User: One strand leucine offers the binder both its side chain and its backbone on this target, a HIT domain-containing protein from Betaproteobacteria.

Target: MAGNGTPDLRCPLCTGEGGTLLARTRNWHVVLAAEHDYPAFTRVIWNAHVAEMSELGAADRDELMRVVLAVEQTQRAVLAPDKVNLASFGNVVPHLHWHVIPRWRDDRHFPEPVWGRAADGRDVAVEARRAWVAARLPSYLEALVRGVNRLLAPGA

Starting minibinder: GDEEDDRIRRRYRRRGGRLSPADRRYLQRRLRRLQRENNRLNDFVLRLFQKLSPEEQKKLQKFFQKIYRKQVKIYMKIMRIQRMLSN

Modelled complex:
């Protein structure tokens, strides 16, 4: 039986990276998603083909969540969003990944999730916010790569 | 390289966001090369951290910072090219 961690050639996260690769280790990788309205939309992807968090052992779950939190903390430090959304779905791609999305009250969808209903009458504010984030993207990416690479240090 | 990327970007803007077939083929090759360079830098950083003590990592902080800045420049080029190719 193809089990936990066996690659699936039909899975886009087994055969591709899921975005622009920012950092990779043996167990996980971090990518920037190609999301027009959300330039700093980041994904943390477990490398092995595993569908659910509870299929990971405790150490692997802790490792994955440390990366998710490093991304969130970087977004907070560099971009100062009103909120960070953390989400793990997998209905279309049942391969464990976390979306880490900085949110502002004037973004396209606030307070809805980014997959929900867009707010009416915000086009000017949304464009300004998107441009503001895009201008800071190099600083965010540098801080992010530095932050997640600190997690590469050898453990005991 | 970067000069040809800039020439293509200027043509792209003049043409209302459209790429000629030749420019599209060039950008597709360019994207693959940048992705390979990105992968090589990621692999290099991983291997180096696995060999270095935390003290050695701290001593090489400026060296790593230069690598990270190079990675960010590559990320920005990749994203720009992907946007043009998606039209």
């Amino acid at each position: 039986m193809a089990g936990n961690g066996t690659p699936d050639l039909r899975c886009p996260l087994c055969t591709g990276e899921g975005g622009t690769l920012l950092a990779r280790t043996r167990n996980w990788h971090v990518v920037l998603a190609a999301e027009h309205d959300y330039p700093a939309f980041t994904r943390v992807i477990w490398n092995a083909h595993v569908a659910e968090m509870s299929e990971l052992g405790a150490a692997d779950r802790d490792e994955l969540m440390r990366v998710v939190l490093a991304v969130e903390q970087t977004q907070r430090a560099v971009l100062a969003p009103d909120k960070v959304n953390l989400a793990s779905f997998g209905n279309v791609v049942p391969h464990l990944h976390w979306h880490v999305i900085p949110r502002w009250r004037d973004d396209r969808h606030f307070p809805e999730p980014v997959w929900g209903r867009a707010a009416d009458g915000r086009d000017v504010a949304v464009e300004a916010r998107r441009a503001w984030v895009a201008a800071r993207l190099p600083s965010y990416l540098e801080a992010l790569v530095r932050g997640v690479n600190r997690l590469l240090a050898p453990g005991a | 390289g970067d000069e040809e990327d800039d020439r293509i970007r200027r043509r792209y803007r003049r043409r209302g966001g459209r790429l000629s077939p030749a420019d599209r083929r060039y950008l597709q090759r360019r994207l693959r090369r940048l992705q390979r360079e990105n992968n090589r830098l990621n692999d290099f950083v991983l291997r180096l951290f696995q060999k270095l003590s935390p003290e050695e990592q701290k001593k090489l902080q400026k060296f790593f910072q230069k690598i990270y800045r190079k990675q960010v420049k590559i990320y920005m080029k990749i994203m720009r090219i992907q946007r043009m190719l998606s039209n």

How are its candidates judged?

Reply: Each is compared with the incumbent, the best design so far. Structures and effects all come from computed predictions of the interface, not measurements.

User: Binder Val45 grazes target Asn149 and Leu152, and Met76 rests on target Leu137 and Pro138. Is V45R/M76A likely to strengthen binding?

Reply: No, it is predicted to weaken greatly, with no reliable pose. Added charge or lost nonpolar packing could be responsible.

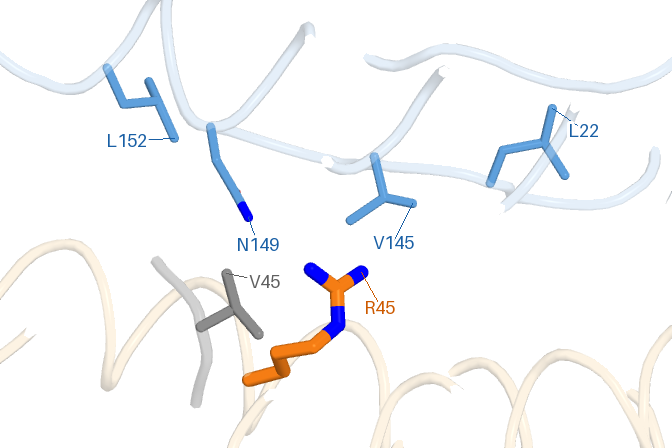
V45R near target Asn149 and Leu152, with the old side chain gray, the new orange and target residues blue. Only one of the repeated predictions is pictured each time, with dashes for its possible hydrogen bonds; only those that persist from model to model count as bonds in the text.

User: Gln50 skims target Pro154, while Tyr68 lies against target Val145, Arg146 and Asn149, hydrogen-bonding to the last. Is Q50S/Y68R worth it?

Reply: Probably not; binding is predicted to fall sharply. Placement becomes uncertain, perhaps because arginine replaces a well-packed ring beside positively charged target Arg146.

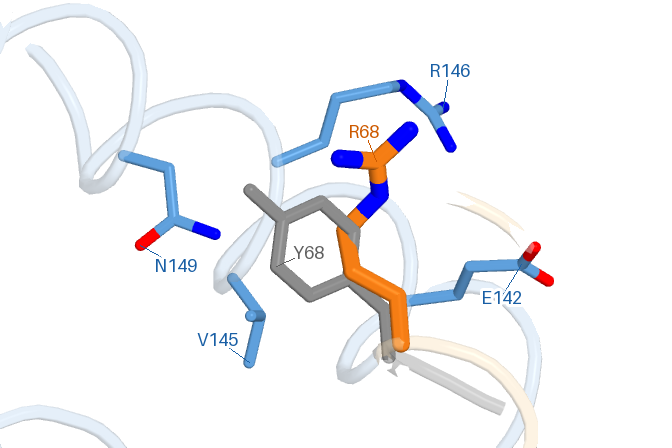
Y68R near target Val145, Arg146 and Asn149.

User: Asn39 brushes target Glu17 and Leu21, and Gln71 brushes target Leu22 and Val145. What does N39R/Q71L do?

Reply: It weakens predicted binding. The binder sits differently, with Leu71 on target Leu21 and Arg39 lacking a steady partner. These contacts leave the cause unclear.

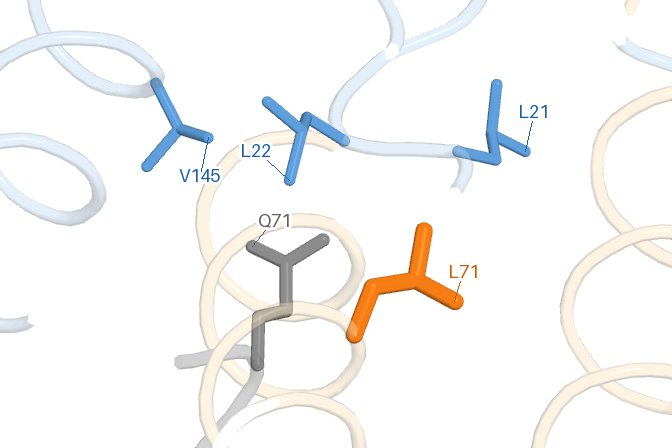
Q71L near target Leu21, Leu22 and Val145.

User: Phe49 touches target Asn149 and Leu152. Tyr75 covers target Thr20, Leu22, Leu141 and Val145, bonding to the backbone of Leu22, that strand leucine. Sort F49Y/Y75W/M76V: stronger, weaker or unchanged?

Reply: Much weaker, as modelled. Trp75 keeps the packing but bonds to target Leu21's backbone, and Ile78 reaches target Thr20. Tyr49 loses target Leu152 and Val76 holds nothing steadily, so lost nonpolar contact may explain it.

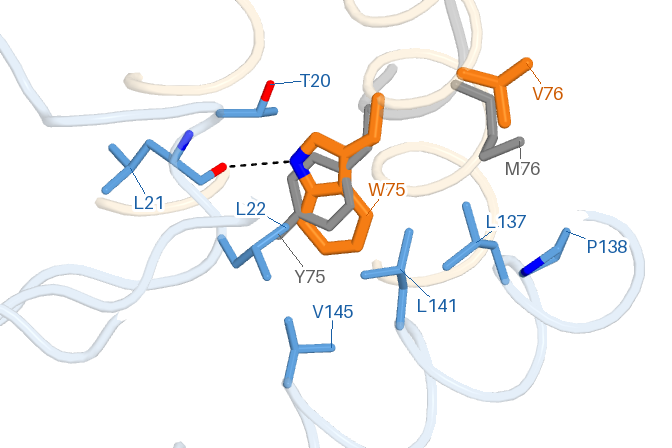
Y75W/M76V near target Leu21, Leu22, Leu137 and Pro138.

User: Asn42 leans on target Leu21, which Asn39 grazes. Is N39S/N42I likely to strengthen binding?

Reply: Yes, a gain is predicted, making this the incumbent. Ile42 spans target Leu21, Leu22 and Ala23, Ser39 stays peripheral, and binder Asp43 gains a salt bridge to target Arg24. Isoleucine plausibly suits this nonpolar strand, though neither mutation appears alone.

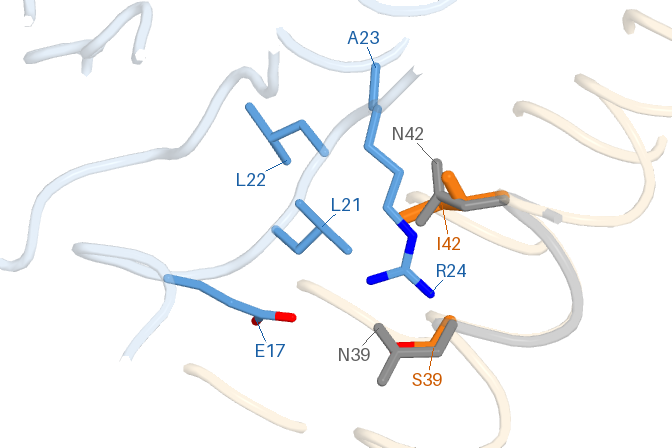
N39S/N42I near target Leu21, Leu22, Ala23 and Arg24.

User: Val72 nestles against target Pro138, Leu141 and Glu142, and Phe49 against target Asn149 and Leu152. Is F49R/V72L worthwhile?

Reply: Probably not; a steep fall is expected. Arg49 has no stable contact, Leu72 keeps only target Leu141, and binder Arg69 loses its salt bridge to target Glu142. The fit along the target helix seems to loosen.

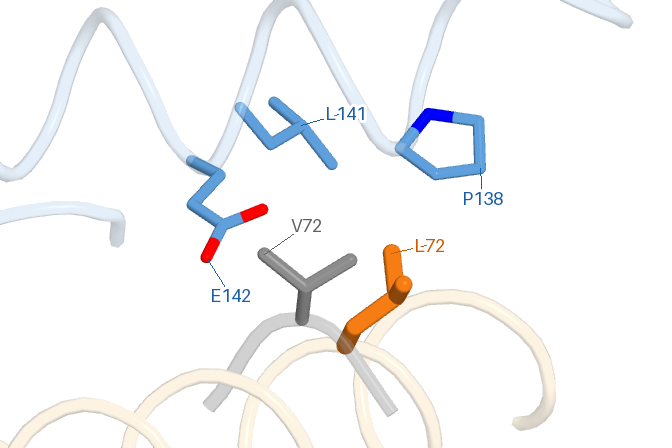
V72L near target Pro138, Leu141 and Glu142.

User: Gln71 just reaches target Leu22, and Gln82 target Thr20. What does Q71I/Q82F do?

Reply: It greatly weakens predicted binding and leaves no dependable pose. Such light original contacts don't explain why.

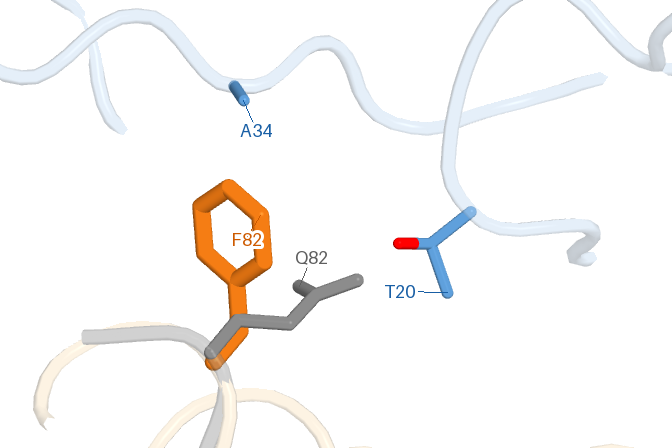
Q82F, overlaid on the incumbent's pose, near target Thr20 and Ala34.

User: Gln57 skims target Ala153 and Pro154; Tyr68 covers target Val145, Arg146 and Asn149. Is Q57W/Y68D stronger, weaker or unchanged?

Reply: Far weaker in the prediction. Trp57 settles onto target Ala153 and Pro154 and Asp68 pairs with target Arg146, but the Arg69 bridge disappears. A new charge pair may not repay the ring's lost packing.

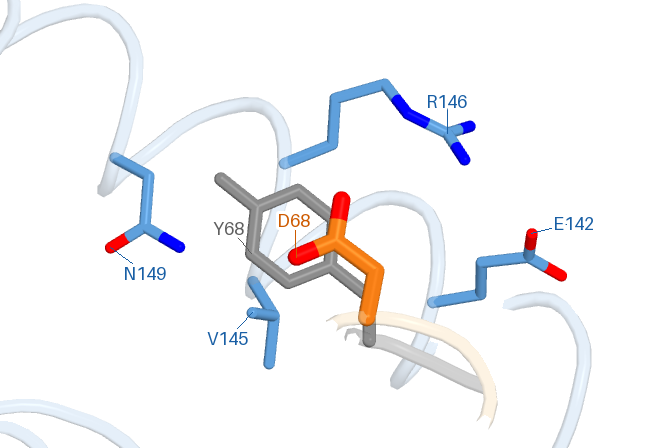
Y68D near target Val145, Arg146 and Asn149.

User: Ile42 lines the target strand, Asp43 pairs with target Arg24, and Tyr75 meets target Leu22 and Leu141. Is I42L/D43Y/Y75Q likely to help?

Reply: No, predicted binding drops heavily, without a trustworthy pose. Removing the charge while reshaping nonpolar contacts may be too much together.

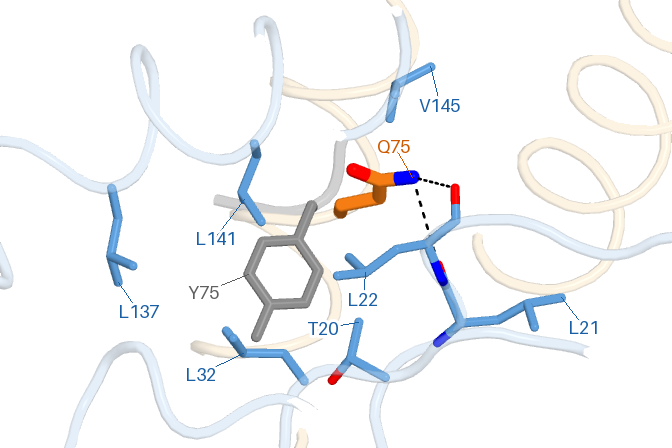
Y75Q near target Thr20, Leu22 and Leu141.

User: I'm thinking about I42W/F49V, changing the residues over the target's Leu21 strand and its Asn149 and Leu152. Worth it?

Reply: Probably not; a large loss is predicted, and docking is uncertain. Tryptophan may crowd the strand, or valine may fall short of the helix.

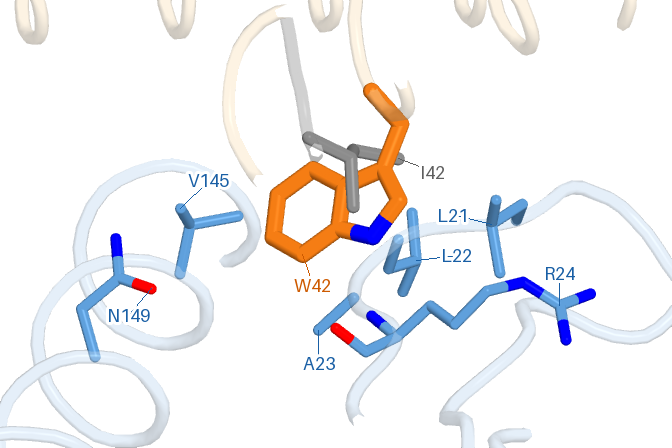
I42W near target Leu21, Leu22, Ala23 and Arg24.

User: Tyr75 presses on target Leu22 and Leu141, and Gln82 grazes target Thr20. What does Y75A/Q82M do?

Reply: It strengthens predicted binding and becomes the incumbent. Both new residues make only faint contact, and Met79 leaves target Leu137. However, Gln71 now bonds to target Leu22's backbone and rests on target Val145, while Ile78 meets target Thr20. Removing the ring may let its neighbours settle closer.

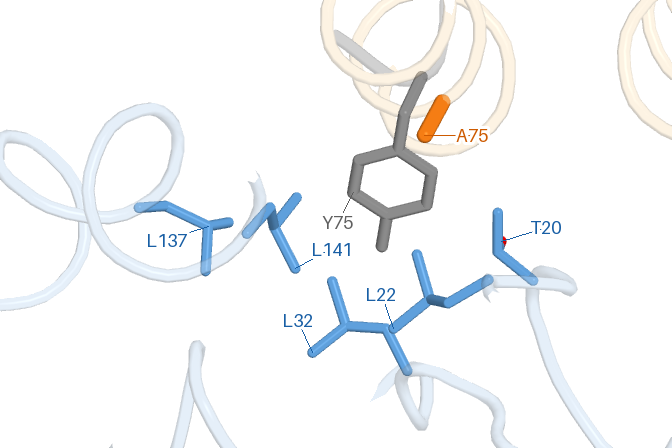
Y75A near target Thr20, Leu22 and Leu141.

User: Asn38 bonds to target Leu21's backbone, Ile42 covers that strand, and Met79 touches target Thr20 and Leu32. Which bin for N38F/I42A/M79E: stronger, weaker or unchanged?

Reply: Much weaker, as computed, with no clear placement. Losing a hydrogen bond, shrinking a nonpolar contact and putting charge beside leucine could each contribute.

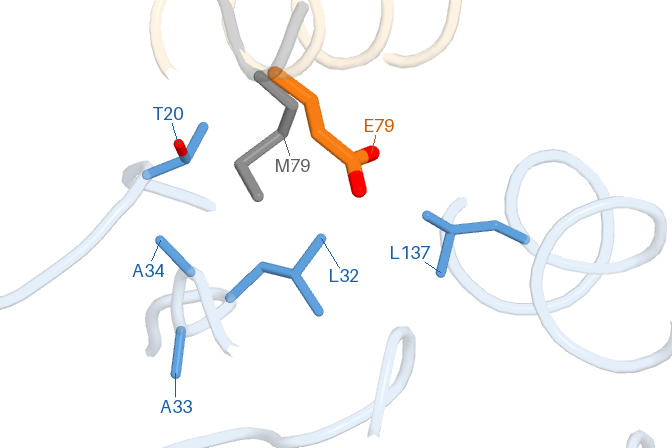
M79E, overlaid on the incumbent's pose, near target Thr20 and Leu32.

User: Gln71 holds target Leu22 and Val145, while Ala75 skims target Thr20 and Leu22. Is Q71Y/A75L likely to strengthen binding?

Reply: No, a large decline is predicted. Tyr71 keeps those contacts and Leu75 meets target Leu22 and Leu141, but the Arg69 bridge breaks and binder Ile78 and Met79 leave target Thr20. The combined bulk may displace the binder's helix.

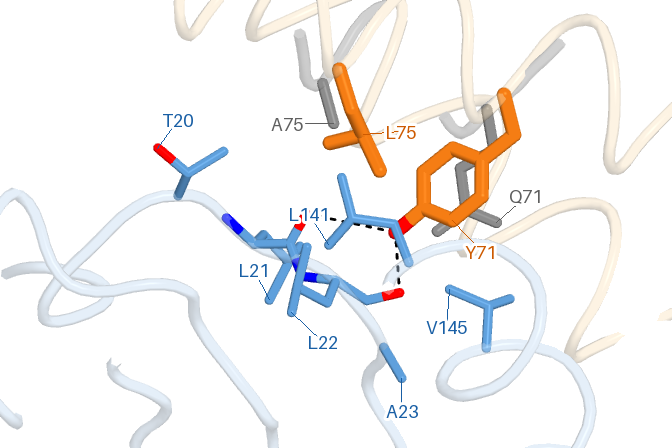
Q71Y/A75L near target Leu22, Leu141 and Val145.

User: Ile42 sits on the target strand, Leu46 on target Thr25 and Leu152, and Ile78 on target Thr20. Is I42F/L46D/I78L worth trying?

Reply: Probably not; binding is expected to fall steeply. In a shifted pose, Phe42 meets target Glu17, Leu21 and Arg24, Asp46 takes over Asp43's salt bridge, and Leu78 hardly reaches target Thr20. Gln71 loses its backbone bond. Charge in a nonpolar seat may be part of the trouble.

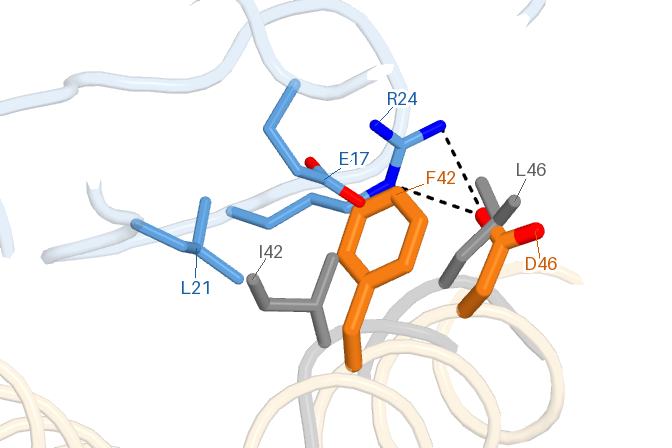
I42F/L46D near target Glu17, Leu21 and Arg24, with the old binder overlaid on the new pose.

User: Phe49 contacts target Asn149, Leu152 and Ala153; Gln71 holds target Leu22 and Val145. What does F49K/Q71M do?

Reply: Nothing notable; predicted binding holds steady and the incumbent stays. Lys49 retains target Asn149 and Leu152, and Met71 retains target Val145 without the backbone bond. Lysine's long carbon chain may stand in for the ring.

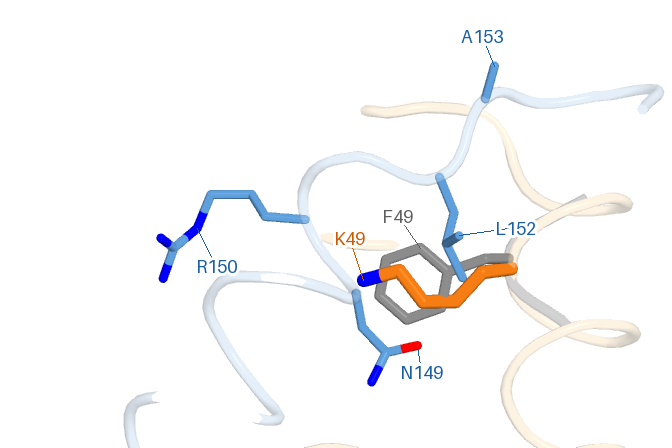
F49K near target Asn149, Leu152 and Ala153.

User: Ile42 spans target Leu21 to Ala23, and Gln71 bonds to that strand. Sort I42F/Q71M: stronger, weaker or unchanged?

Reply: Far weaker, by prediction. Phe42 moves onto target Ala23 and Arg24, Asp43's bridge is lost, and Met71 only brushes target Leu22. Since Q71M is tolerated alongside F49K, the ring at 42 is the likelier cause, though unproven.

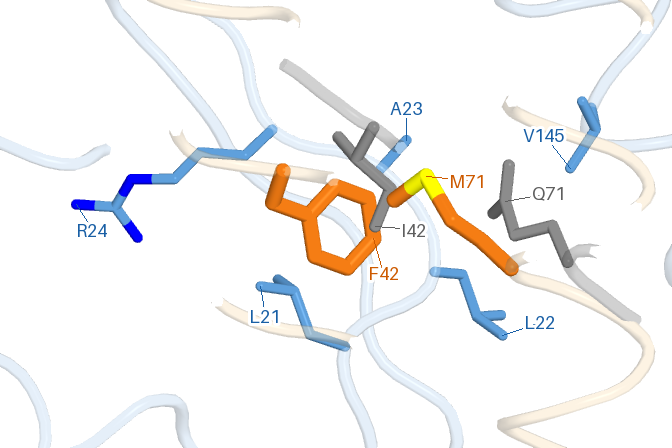
I42F/Q71M near target Leu22, Ala23 and Arg24.

User: Arg9 has no lasting target contact, Ala75 grazes target Thr20 and Leu22, and Met79 meets target Thr20 and Leu32. Is R9D/A75V/M79L likely to help?

Reply: Yes, stronger binding is predicted, and it becomes the incumbent. Val75 fits against target Thr20 and Leu22, Leu79 keeps target Leu32, and Asp9 stays unengaged. Phe49 loses target Asn149, and Ile78 target Thr20. Valine may fill space without crowding, but its share isn't isolated.

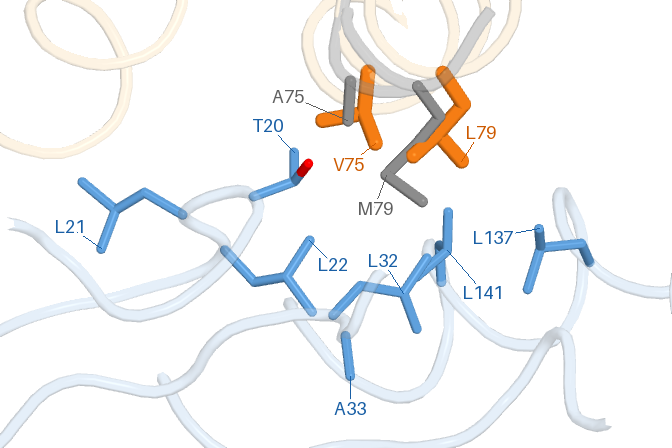
A75V/M79L near target Thr20, Leu22 and Leu32.

User: Tyr68 covers target Val145, Arg146 and Asn149, Val75 target Thr20 and Leu22, and Met76 target Leu137 and Pro138. Is Y68M/V75Y/M76W worth it?

Reply: Probably not; predicted binding falls sharply. The pose shifts, carrying Met68 to target Pro138, Leu141 and Glu142, Tyr75 to target Thr20, Leu32 and Ala33, and Trp76 to target Pro39, Ala134 and Leu137. Adjacent large rings may force the slide.

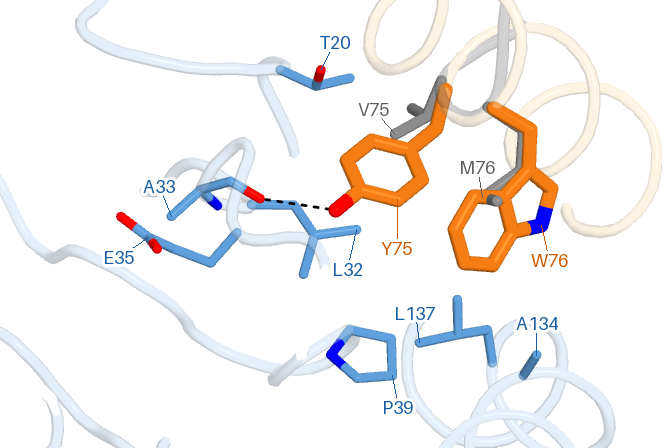
V75Y/M76W near target Leu32, Ala33, Pro39 and Leu137, with the old binder overlaid on the new pose.

User: Which design comes out best?

Reply: The one carrying R9D/N39S/N42I/Y75V/M79L/Q82M, predicted to bind far better than the start, with a confidently modelled interface.

Its sequence: GDEEDDRIDRRYRRRGGRLSPADRRYLQRRLRRLQRENSRLIDFVLRLFQKLSPEEQKKLQKFFQKIYRKQVKIVMKILRIMRMLSN

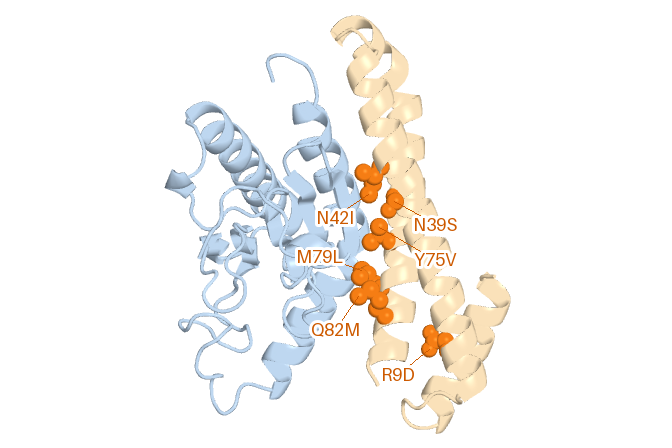
The final complex, with the target pale blue, the binder pale orange and side chains differing from the start as orange spheres.

User: What does this target want from a binder?

Reply: Mutations come in groups here, so single-position preferences are inferences. Along the target's strands, the predictions favor moderate nonpolar side chains: Ile42 over target Leu21 to Ala23, Val75 on target Thr20 and Leu22, and Leu79 on target Leu32. Binder Asn38 and Gln71 supply hydrogen bonds to the target backbone.

Along the target helix, they favor keeping the packing of binder Leu46, Tyr68, Val72 and Met76, while position 49 appears to accept phenylalanine or lysine. Salt bridges join Asp43 to target Arg24 and Arg69 to target Glu142.

They disfavor candidates with aromatic rings at binder position 42, charge at 46, 68 or 79, a shortened side chain at 76, or added bulk at 75 together with 71 or 76.